# A nanobody against a PadR N-terminal domain protein: which side chains suit the site

Target, a PadR N-terminal domain-containing transcription regulator from Candidatus Bathyarchaeota: MENKFVRQIRRRLVKNFLDTIFLSELKKNQPQSAYALMNLVHRKFGFLISAGTVYALLYSMERKELVKGEISENKRIYRLTKKGKETIDIILKTKEEILQYAKTVF

Starting binder, a nanobody: EVQLVESGGGLVQPGGSLRLSCAASGYTSGIDIRGWYRQAPGKGREFVAAILTGGGTYYADSVKGRFTISRDNSKNTVYLQMNSLRAEDTAVYYCAAETLGGGGRIYWGQGTQVTVSS

In silico complex, binder last:
Amino acid sequence: MENKFVRQIRRRLVKNFLDTIFLSELKKNQPQSAYALMNLVHRKFGFLISAGTVYALLYSMERKELVKGEISENKRIYRLTKKGKETIDIILKTKEEILQYAKTVF
Amino acid sequence: EVQLVESGGGLVQPGGSLRLSCAASGYTSGIDIRGWYRQAPGKGREFVAAILTGGGTYYADSVKGRFTISRDNSKNTVYLQMNSLRAEDTAVYYCAAETLGGGGRIYWGQGTQVTVSS
Repeated sequence: MENKFVRQIRRRLVKNFLDTIFLSELKKNQPQSAYALMNLVHRKFGFLISAGTVYALLYSMERKELVKGEISENKRIYRLTKKGKETIDIILKTKEEILQYAKTVF
Repeated sequence: EVQLVESGGGLVQPGGSLRLSCAASGYTSGIDIRGWYRQAPGKGREFVAAILTGGGTYYADSVKGRFTISRDNSKNTVYLQMNSLRAEDTAVYYCAAETLGGGGRIYWGQGTQVTVSS
């Protein structure tokens, strides 16, 4: 059974990188609905994020021009914009540098 | 189920103002987002504004600074205050309610016509 402190750290990590997680998943498979993205977090990381958190993040990301929402079959679906694709590509390219920095923290 | 009823559309001159209302009834406790979309002839339905249950608001760039979304939870009603109206704001305006717990389903009102003309 996973230690409760480790589980809390994993939860904090996922929550603080949700925007990056959503960009990465959209790069792999788009378009996706808010519901599909919420379920992905549950399926992949084992906890459910609130509806409010998912919607706030996606609307904020759309305002930042990282994603574009559109209506399909009475659902709002999301795709990466050019800026969103460039952003996640940069993050993935610098991933090793980010991991080396994390090693210095603890 | 959620039912949405819009009101407040009409004909207005450029530079004028209108206030749209959208009353919700039925299972409203499951609504996560209330918003407004619009559709001009020959175009797709376009996002205008949204307000989240937690209070955050979001606007399309084309309406920022001119339109304000607000709500009155005691009446289950959202409003769209539209100021400094332009000809390009002419459209049918639809209010929307999004329910994440309902699989991301969006409920729509029937629409209200806004016409901005000299």

## The site and the starting contacts

Both chains are numbered sequentially from their first residue, so the nanobody numbers follow no antibody scheme. The structures are computed, and every verdict on binding comes from a score predicted for the interface, not from an experiment.

The target offers a mostly helical surface. Ala34, Tyr35, Met38, Ala51, Val54 and Tyr55 form an apolar patch, with Ala56, Tyr59, Ser60 and Arg63 further along. Beside it lies a more polar edge with Ile71, Asn74, Lys75 and Arg76.

In the starting model, the binder's Leu100, in CDR3, covers the apolar patch. Ile33 in CDR1 and Leu52 in CDR2 lie against the target's Tyr55, and Ile33 also meets Tyr59. Tyr58 in CDR2 reaches Ala56 and Tyr59. The framework residues Tyr37 and Trp108 meet Ile71, while Ile106 in CDR3 pairs backbone to backbone with Asn74. One awkward spot is the binder's Asp61, which sits near the target's Glu65, also negative.

Each variant below is built on the best design so far and replaces it only if predicted to bind better.

## CDR1 and its neighbors

The first variant combines Asp32 to Ser in CDR1 with Gly104 to Tyr in CDR3. Once both are introduced, the binder becomes a much weaker one, by prediction. Asp32 had rested against the target's Tyr55, and Gly104 had only grazed the target around Tyr35 and Lys75. The model settles on no reliable placement for either new residue. A bulky tyrosine where glycine had no side chain may crowd the interface, but the two mutations can't be separated.

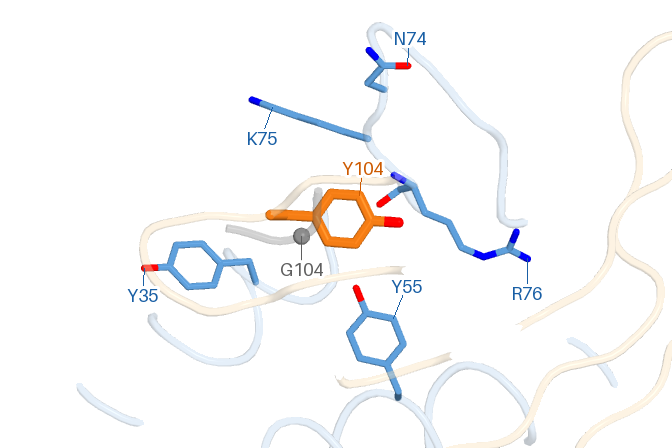
Gly104 to Tyr near the target's Tyr35, Tyr55, Asn74, Lys75 and Arg76, with the old side chain in gray, the new one in orange and the target in blue. Here and below, any dashes link polar atoms that lie close in one sampled model; the text counts only contacts that most of the models share.

The next variant joins Asp32 to Tyr with Ala50 to Val in CDR2. It yields a binder that, compared to the best design so far, is predicted to grip the target about as firmly. Tyr32 keeps the contact with the target's Tyr55 and adds Ala51, and Val50 stays against Tyr59 as Ala50 did. Meanwhile Leu100 loses Ala34 and Tyr55. These gains and losses may roughly cancel. The starting design stays in place.

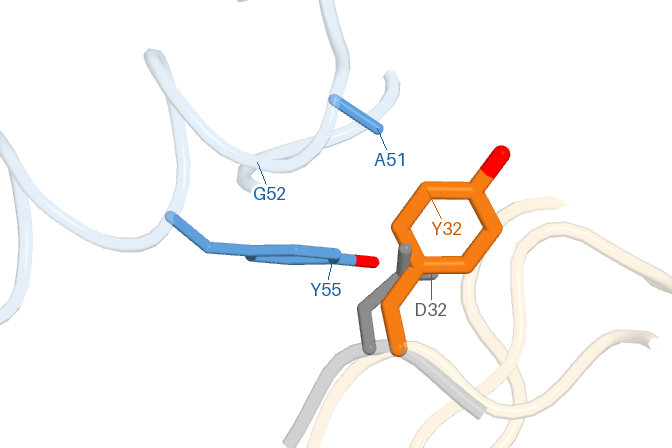
Asp32 to Tyr beside the target's Ala51, Gly52 and Tyr55.

Next come Ile33 to Trp and Tyr58 to Ile together. For binding to the target, the pair is predicted to be strongly detrimental. Ile33 had touched Tyr55 and Tyr59, and the side chain of Tyr58 had hydrogen-bonded to the backbone of Ala56. Neither replacement is placed reliably. Tryptophan is much larger than isoleucine, and isoleucine can't replace tyrosine's hydrogen bond, so either change could contribute.

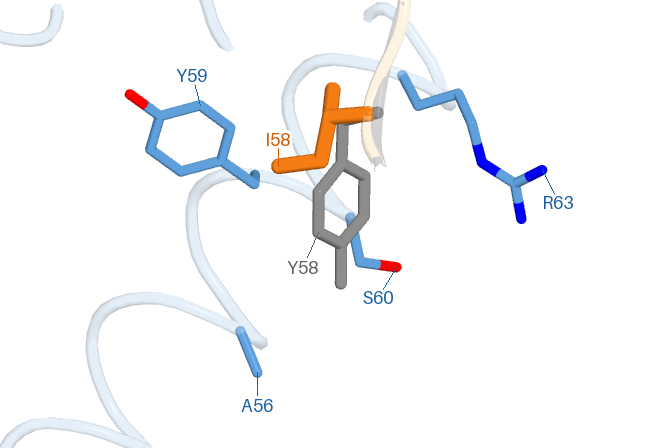
Tyr58 to Ile near the target's Ala56, Tyr59, Ser60 and Arg63, with the variant laid onto the earlier design's pose.

## CDR3 beside the polar edge, and the central contacts

Gly103 to Asn and Arg105 to Ile both fall in CDR3. Once they are introduced, the binder becomes a weaker one in the model, though the drop is less severe than the large ones. Gly103 had made a backbone hydrogen bond to the target's Lys75, while Arg105 had touched Asn74 and Lys75 only lightly. Both new residues are poorly resolved. A side chain at 103 may disturb that backbone contact, but the share of each mutation is unknown.

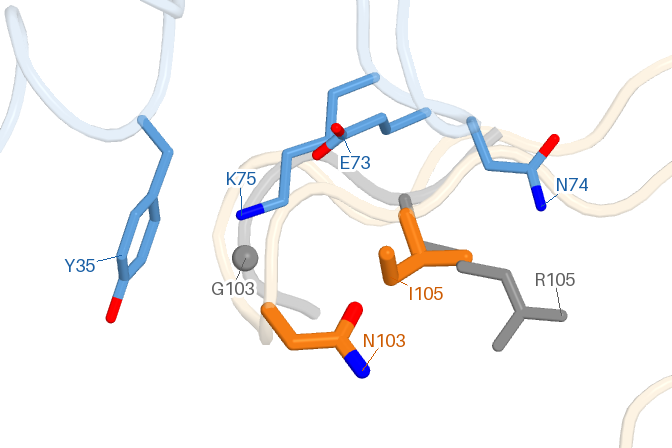
Gly103 to Asn and Arg105 to Ile near the target's Tyr35, Glu73, Asn74 and Lys75.

Leu52 to Tyr, in CDR2, is made alone. It yields a binder that, compared to the best design so far, is predicted to grip the target far less firmly. Leu52 had sat against Tyr55 and Ala56, whereas Tyr52 has no dependable position. The larger, more polar tyrosine probably suits this small apolar contact poorly.

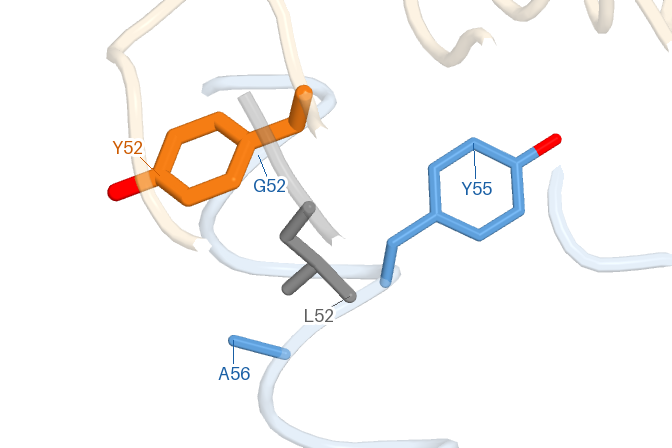
Leu52 to Tyr beside the target's Gly52, Tyr55 and Ala56.

Ile33 to Glu is also made alone. For binding to the target, it is predicted to be strongly detrimental. The isoleucine had lain against the rings of Tyr55 and Tyr59, and the model finds no trustworthy placement for the glutamate. Putting a negative charge where an apolar side chain met two aromatic rings is a likely cause.

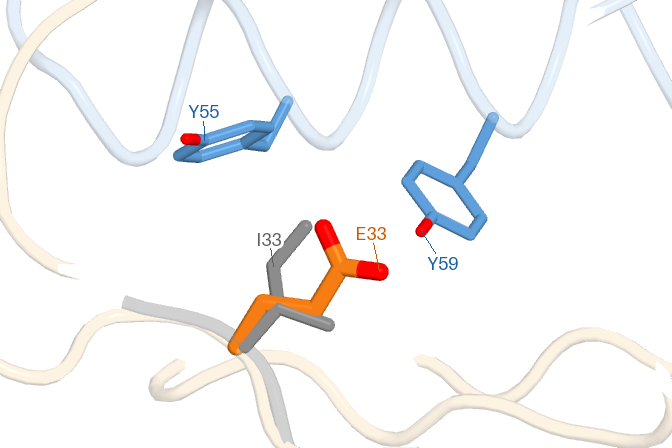
Ile33 to Glu near the target's Tyr55 and Tyr59, with the variant laid onto the earlier design's pose.

Glu98 to Asp and Gly104 to Ala return to CDR3. Once this pair is introduced, the binder becomes a far weaker one, again by prediction. Glu98 had touched Tyr55 and hydrogen-bonded to the target's Tyr59. Aspartate keeps the charge but is shorter, so it may not reach as well. Neither new residue is placed with confidence, and the alanine could also contribute.

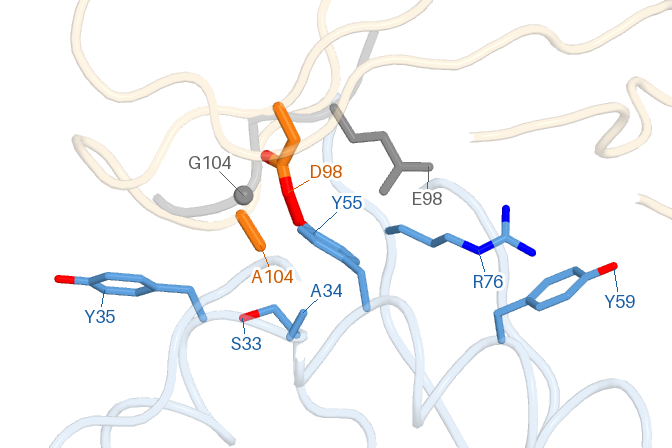
Glu98 to Asp and Gly104 to Ala near the target's Ser33, Ala34, Tyr35, Tyr55, Tyr59 and Arg76.

## Position 58 and the rest of CDR2

Tyr58 to Phe removes one hydroxyl group. It yields a binder that, compared to the best design so far, is predicted to grip the target more firmly. The side chain's hydrogen bond to the backbone of Ala56 is gone, but Phe58 now lies against Ala56, Tyr59 and Ser60. The wider contact of an apolar ring seems to outweigh the lost hydrogen bond. As the only mutation here, it earns the credit, and Phe58 is carried forward.

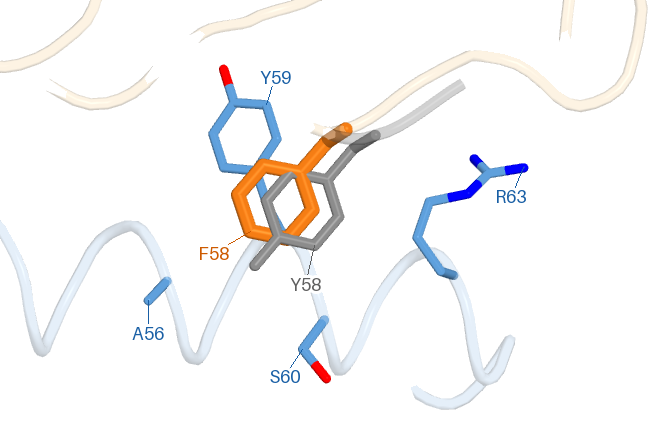
Tyr58 to Phe beside the target's Ala56, Tyr59, Ser60 and Arg63.

On that background, Ala50 to Leu is paired with Tyr59 to Glu. For binding to the target, the pair is predicted to be strongly detrimental. Ala50 had rested against the target's Tyr59, and the binder's own Tyr59 had lightly met Arg63. Glutamate near a positive arginine might look promising, yet neither new residue finds a reliable position. The contacts don't reveal which mutation does the harm.

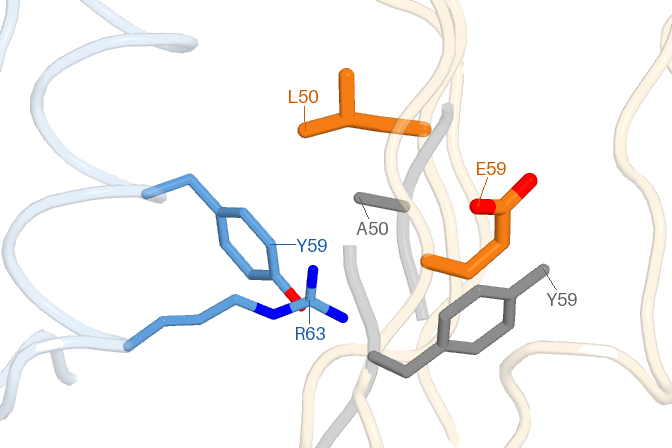
Ala50 to Leu and the binder's Tyr59 to Glu near the target's Tyr59 and Arg63.

Phe58 to Met is then combined with Gly103 to Leu. Once both are introduced, the binder becomes a much weaker one, according to the model. The phenylalanine's contacts with Ala56, Tyr59 and Ser60, and the backbone hydrogen bond from Gly103 to Lys75, give way to poorly resolved placements. Methionine lacks the aromatic ring, and leucine adds bulk at a glycine, so both are suspects.

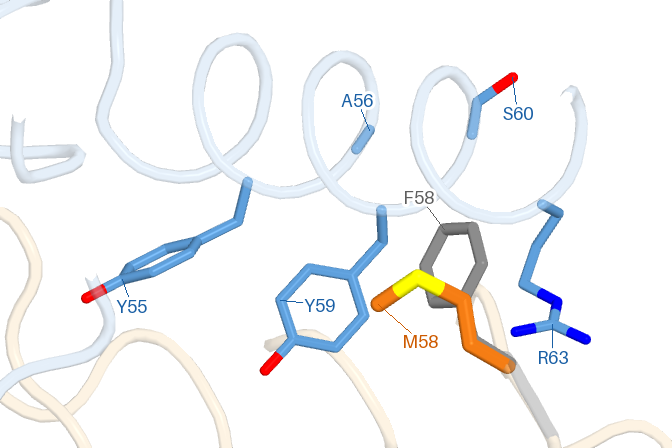
Phe58 to Met near the target's Tyr55, Ala56, Tyr59, Ser60 and Arg63, with the variant laid onto the earlier design's pose.

Phe58 to Ala comes with Arg105 to His. This variant yields a binder that, compared to the best design so far, is expected to grip the target far less firmly. Neither new residue is confidently placed. Alanine is too small to replace the ring's broad contact, which may explain much of the loss, but the change at 105, where arginine had only light contacts, isn't isolated.

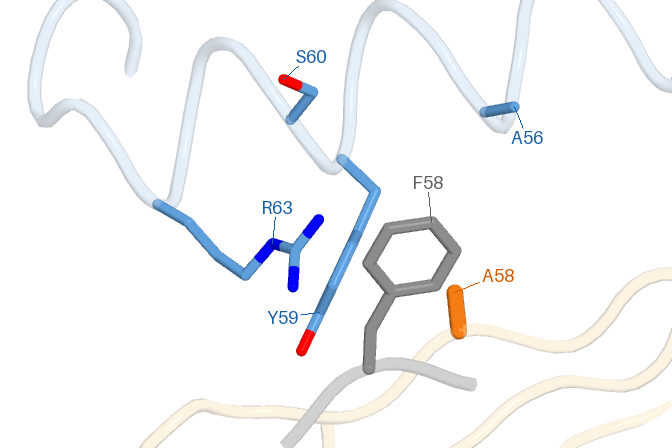
Phe58 to Ala beside the target's Ala56, Tyr59, Ser60 and Arg63.

## From CDR1 to the apolar patch

Ile33 to Leu is a single, conservative mutation. For binding to the target, it is predicted to be roughly neutral. Leu33 keeps Tyr55 but loses Tyr59. Around it, Asp32 and Ala50 also lose contacts, Leu52 shifts from Ala56 to Gly52, and the binder's Lys64 comes near the like-charged Arg63. These changes look unfavorable, so the contacts don't explain the even result. Ile33 stays.

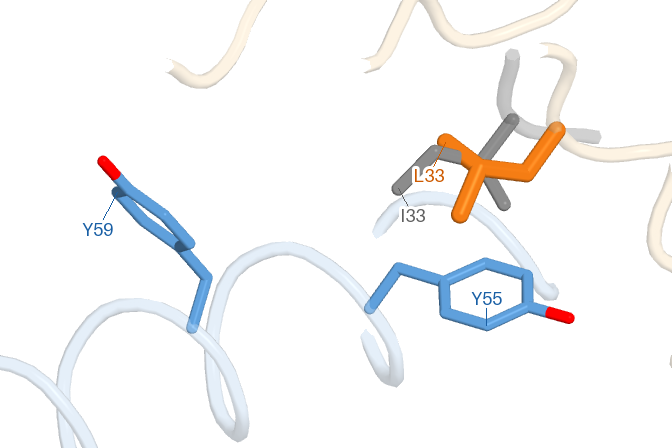
Ile33 to Leu near the target's Tyr55 and Tyr59.

Leu100 to Asn is joined with Tyr59 to His. Once they are introduced, the binder becomes a far weaker one, by prediction. Leu100 had covered the patch from Ala34 to Tyr55, and the model gives neither new residue a dependable position. Polar asparagine is a poor match for that apolar surface, though the histidine may also matter.

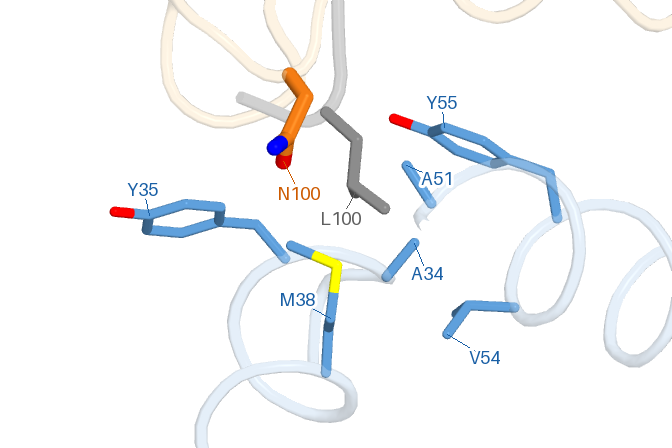
Leu100 to Asn at the target's Ala34, Tyr35, Met38, Ala51, Val54 and Tyr55.

Leu52 to Gln is made alone. It yields a binder that, compared to the best design so far, is modelled as gripping the target far less firmly. This time the new contact is clear: the side chain of Gln52 hydrogen-bonds to the backbone of Gly52, but the contacts with Tyr55 and Ala56 disappear. Phe58 also loses Ser60. One polar contact apparently doesn't repay the lost apolar ones.

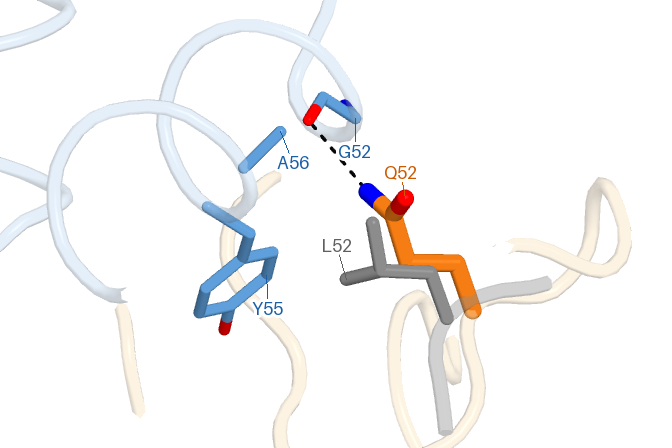
Leu52 to Gln beside the target's Gly52, Tyr55 and Ala56.

Leu100 to Ala is paired with Tyr59 to Trp. For binding to the target, the combination is predicted to be strongly detrimental. Trp59 gains a backbone hydrogen bond to Arg63, but Ala100 touches only Met38 within the patch, and Phe58 loses Ser60. The small alanine probably leaves much of the patch uncovered, although the tryptophan's effect isn't isolated.

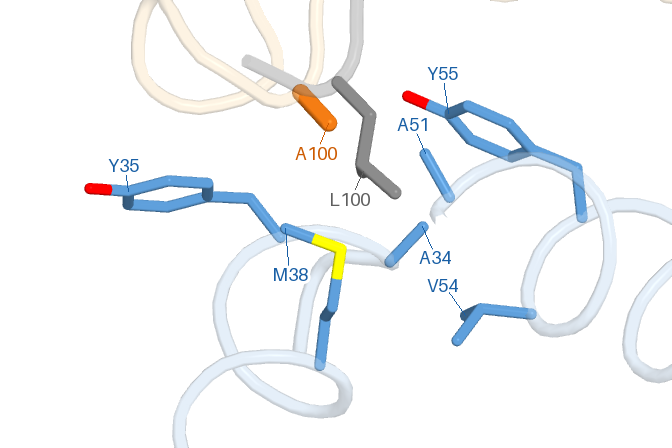
Leu100 to Ala at the target's Ala34, Tyr35, Met38, Ala51, Val54 and Tyr55.

## The CDR3 tip, and positions 33 and 58

Leu100 to Met is introduced with Gly102 to Arg. With both in place, the binder becomes a tighter one in the prediction. Met100 covers the same patch residues as leucine did, Arg102 has no steady partner on the target, and the framework's Arg45 gains contact with Ile71. Flexible, apolar methionine suits the patch, but the contacts don't say which mutation brings the gain. Both are carried forward.

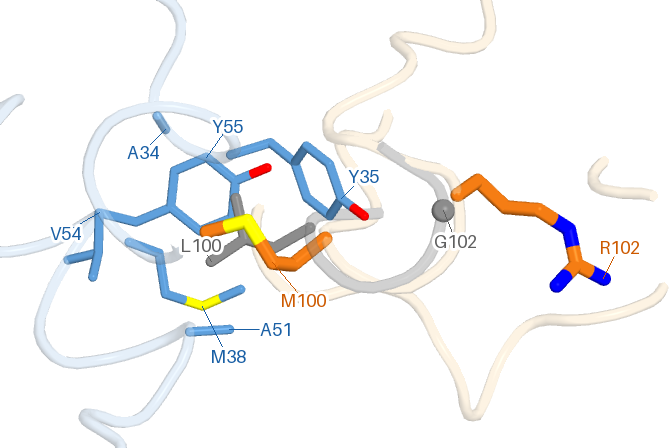
Leu100 to Met and Gly102 to Arg, with the target's Ala34, Tyr35, Met38, Ala51, Val54 and Tyr55.

Ile33 to Phe and Phe58 to Met are made together. The variant yields a binder that, compared to the best design so far, is predicted to grip the target far less firmly. Phe33 keeps Tyr55 but not Tyr59, while Met58 keeps only Tyr59. Asp32, Arg45 and Ala50 lose contacts too. New hydrogen bonds appear, from the backbone of the binder's Tyr59 to the target's Tyr59 and from Glu98 to Tyr55, but they don't appear to compensate. The blame can't be divided between the two mutations.

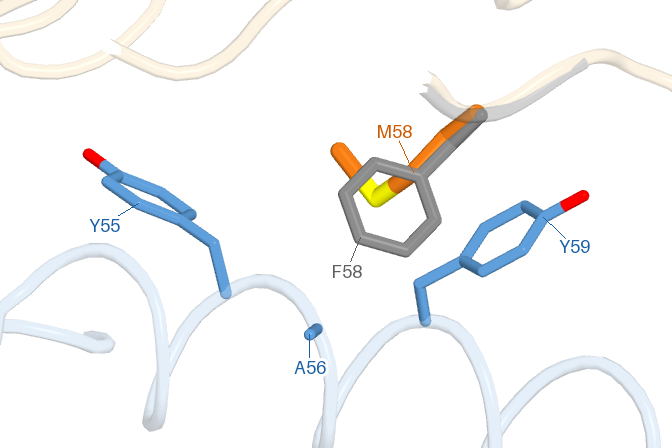
Phe58 to Met near the target's Tyr55, Ala56 and Tyr59, with the old binder laid onto the new pose.

Ile33 to Val is combined with Thr99 to Met. For binding to the target, the pair is predicted to be beneficial. Val33 retains both Tyr55 and Tyr59, and Met99 only brushes Tyr55, as threonine did. Glu98 gains contact with Tyr59, while Arg45 loses Ile71 and Phe58 loses Ala56. This mixed picture doesn't fully explain the gain or assign it to one mutation. Both are carried forward.

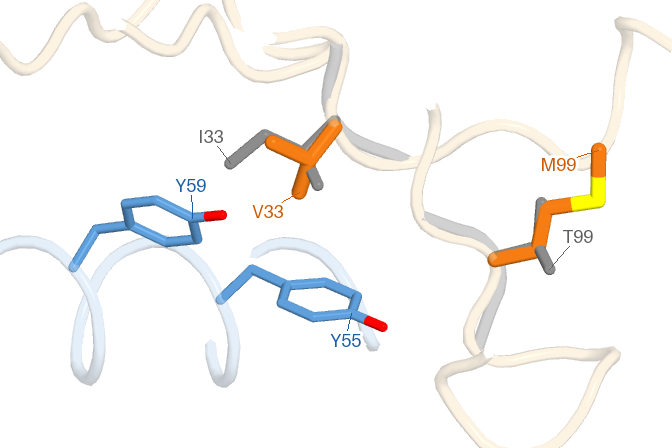
Ile33 to Val and Thr99 to Met near the target's Tyr55 and Tyr59.

## The final interface

The best design overall carries Ile33 to Val, Tyr58 to Phe, Thr99 to Met, Leu100 to Met and Gly102 to Arg, and is predicted to bind far better than the start.

Final binder: EVQLVESGGGLVQPGGSLRLSCAASGYTSGIDVRGWYRQAPGKGREFVAAILTGGGTFYADSVKGRFTISRDNSKNTVYLQMNSLRAEDTAVYYCAAEMMGRGGRIYWGQGTQVTVSS

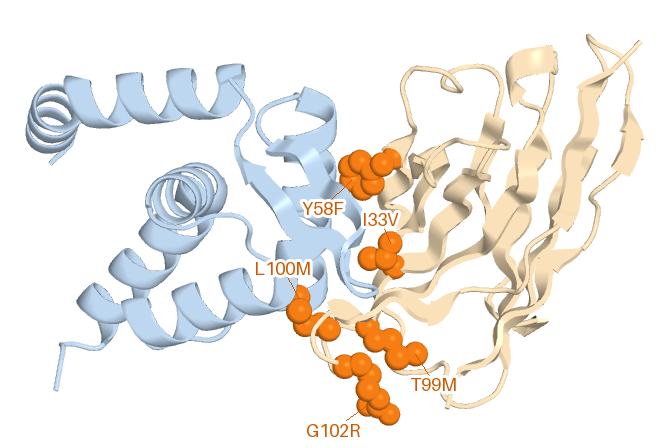
The whole final complex, with the target in pale blue, the binder in pale orange and the side chains that differ from the start as orange spheres.

## What this target wants from a binder

The predictions favor an apolar core built on positions 33, 52, 58 and 100. Position 33 calls for a mid-sized aliphatic side chain against Tyr55 and Tyr59: isoleucine, leucine and valine all hold up, while glutamate alone is very costly. Phenylalanine and tryptophan also fare badly there, though only alongside other mutations. Position 52 favors leucine, since tyrosine and glutamine each fail alone.

At position 58, phenylalanine is preferred to tyrosine, the clearest single gain. Isoleucine, methionine and alanine appear only in weaker pairs. Position 100 needs a long apolar side chain, leucine or methionine, to cover the patch; alanine and asparagine look unsuitable, with the caveat that position 59 changed as well.

Around this core, the evidence is thinner. Glu98 is worth keeping for its contacts with Tyr55 and Tyr59, and Gly103 and Gly104 are safest left as glycine, since every variant that changes them is weaker, always in company. Position 32 tolerates tyrosine when Ala50 becomes valine. The separate effects of positions 59, 99, 102 and 105 remain open. Above all, the predictions advise against placing charge or polarity in the apolar core, or trading its broad contacts for a lone hydrogen bond.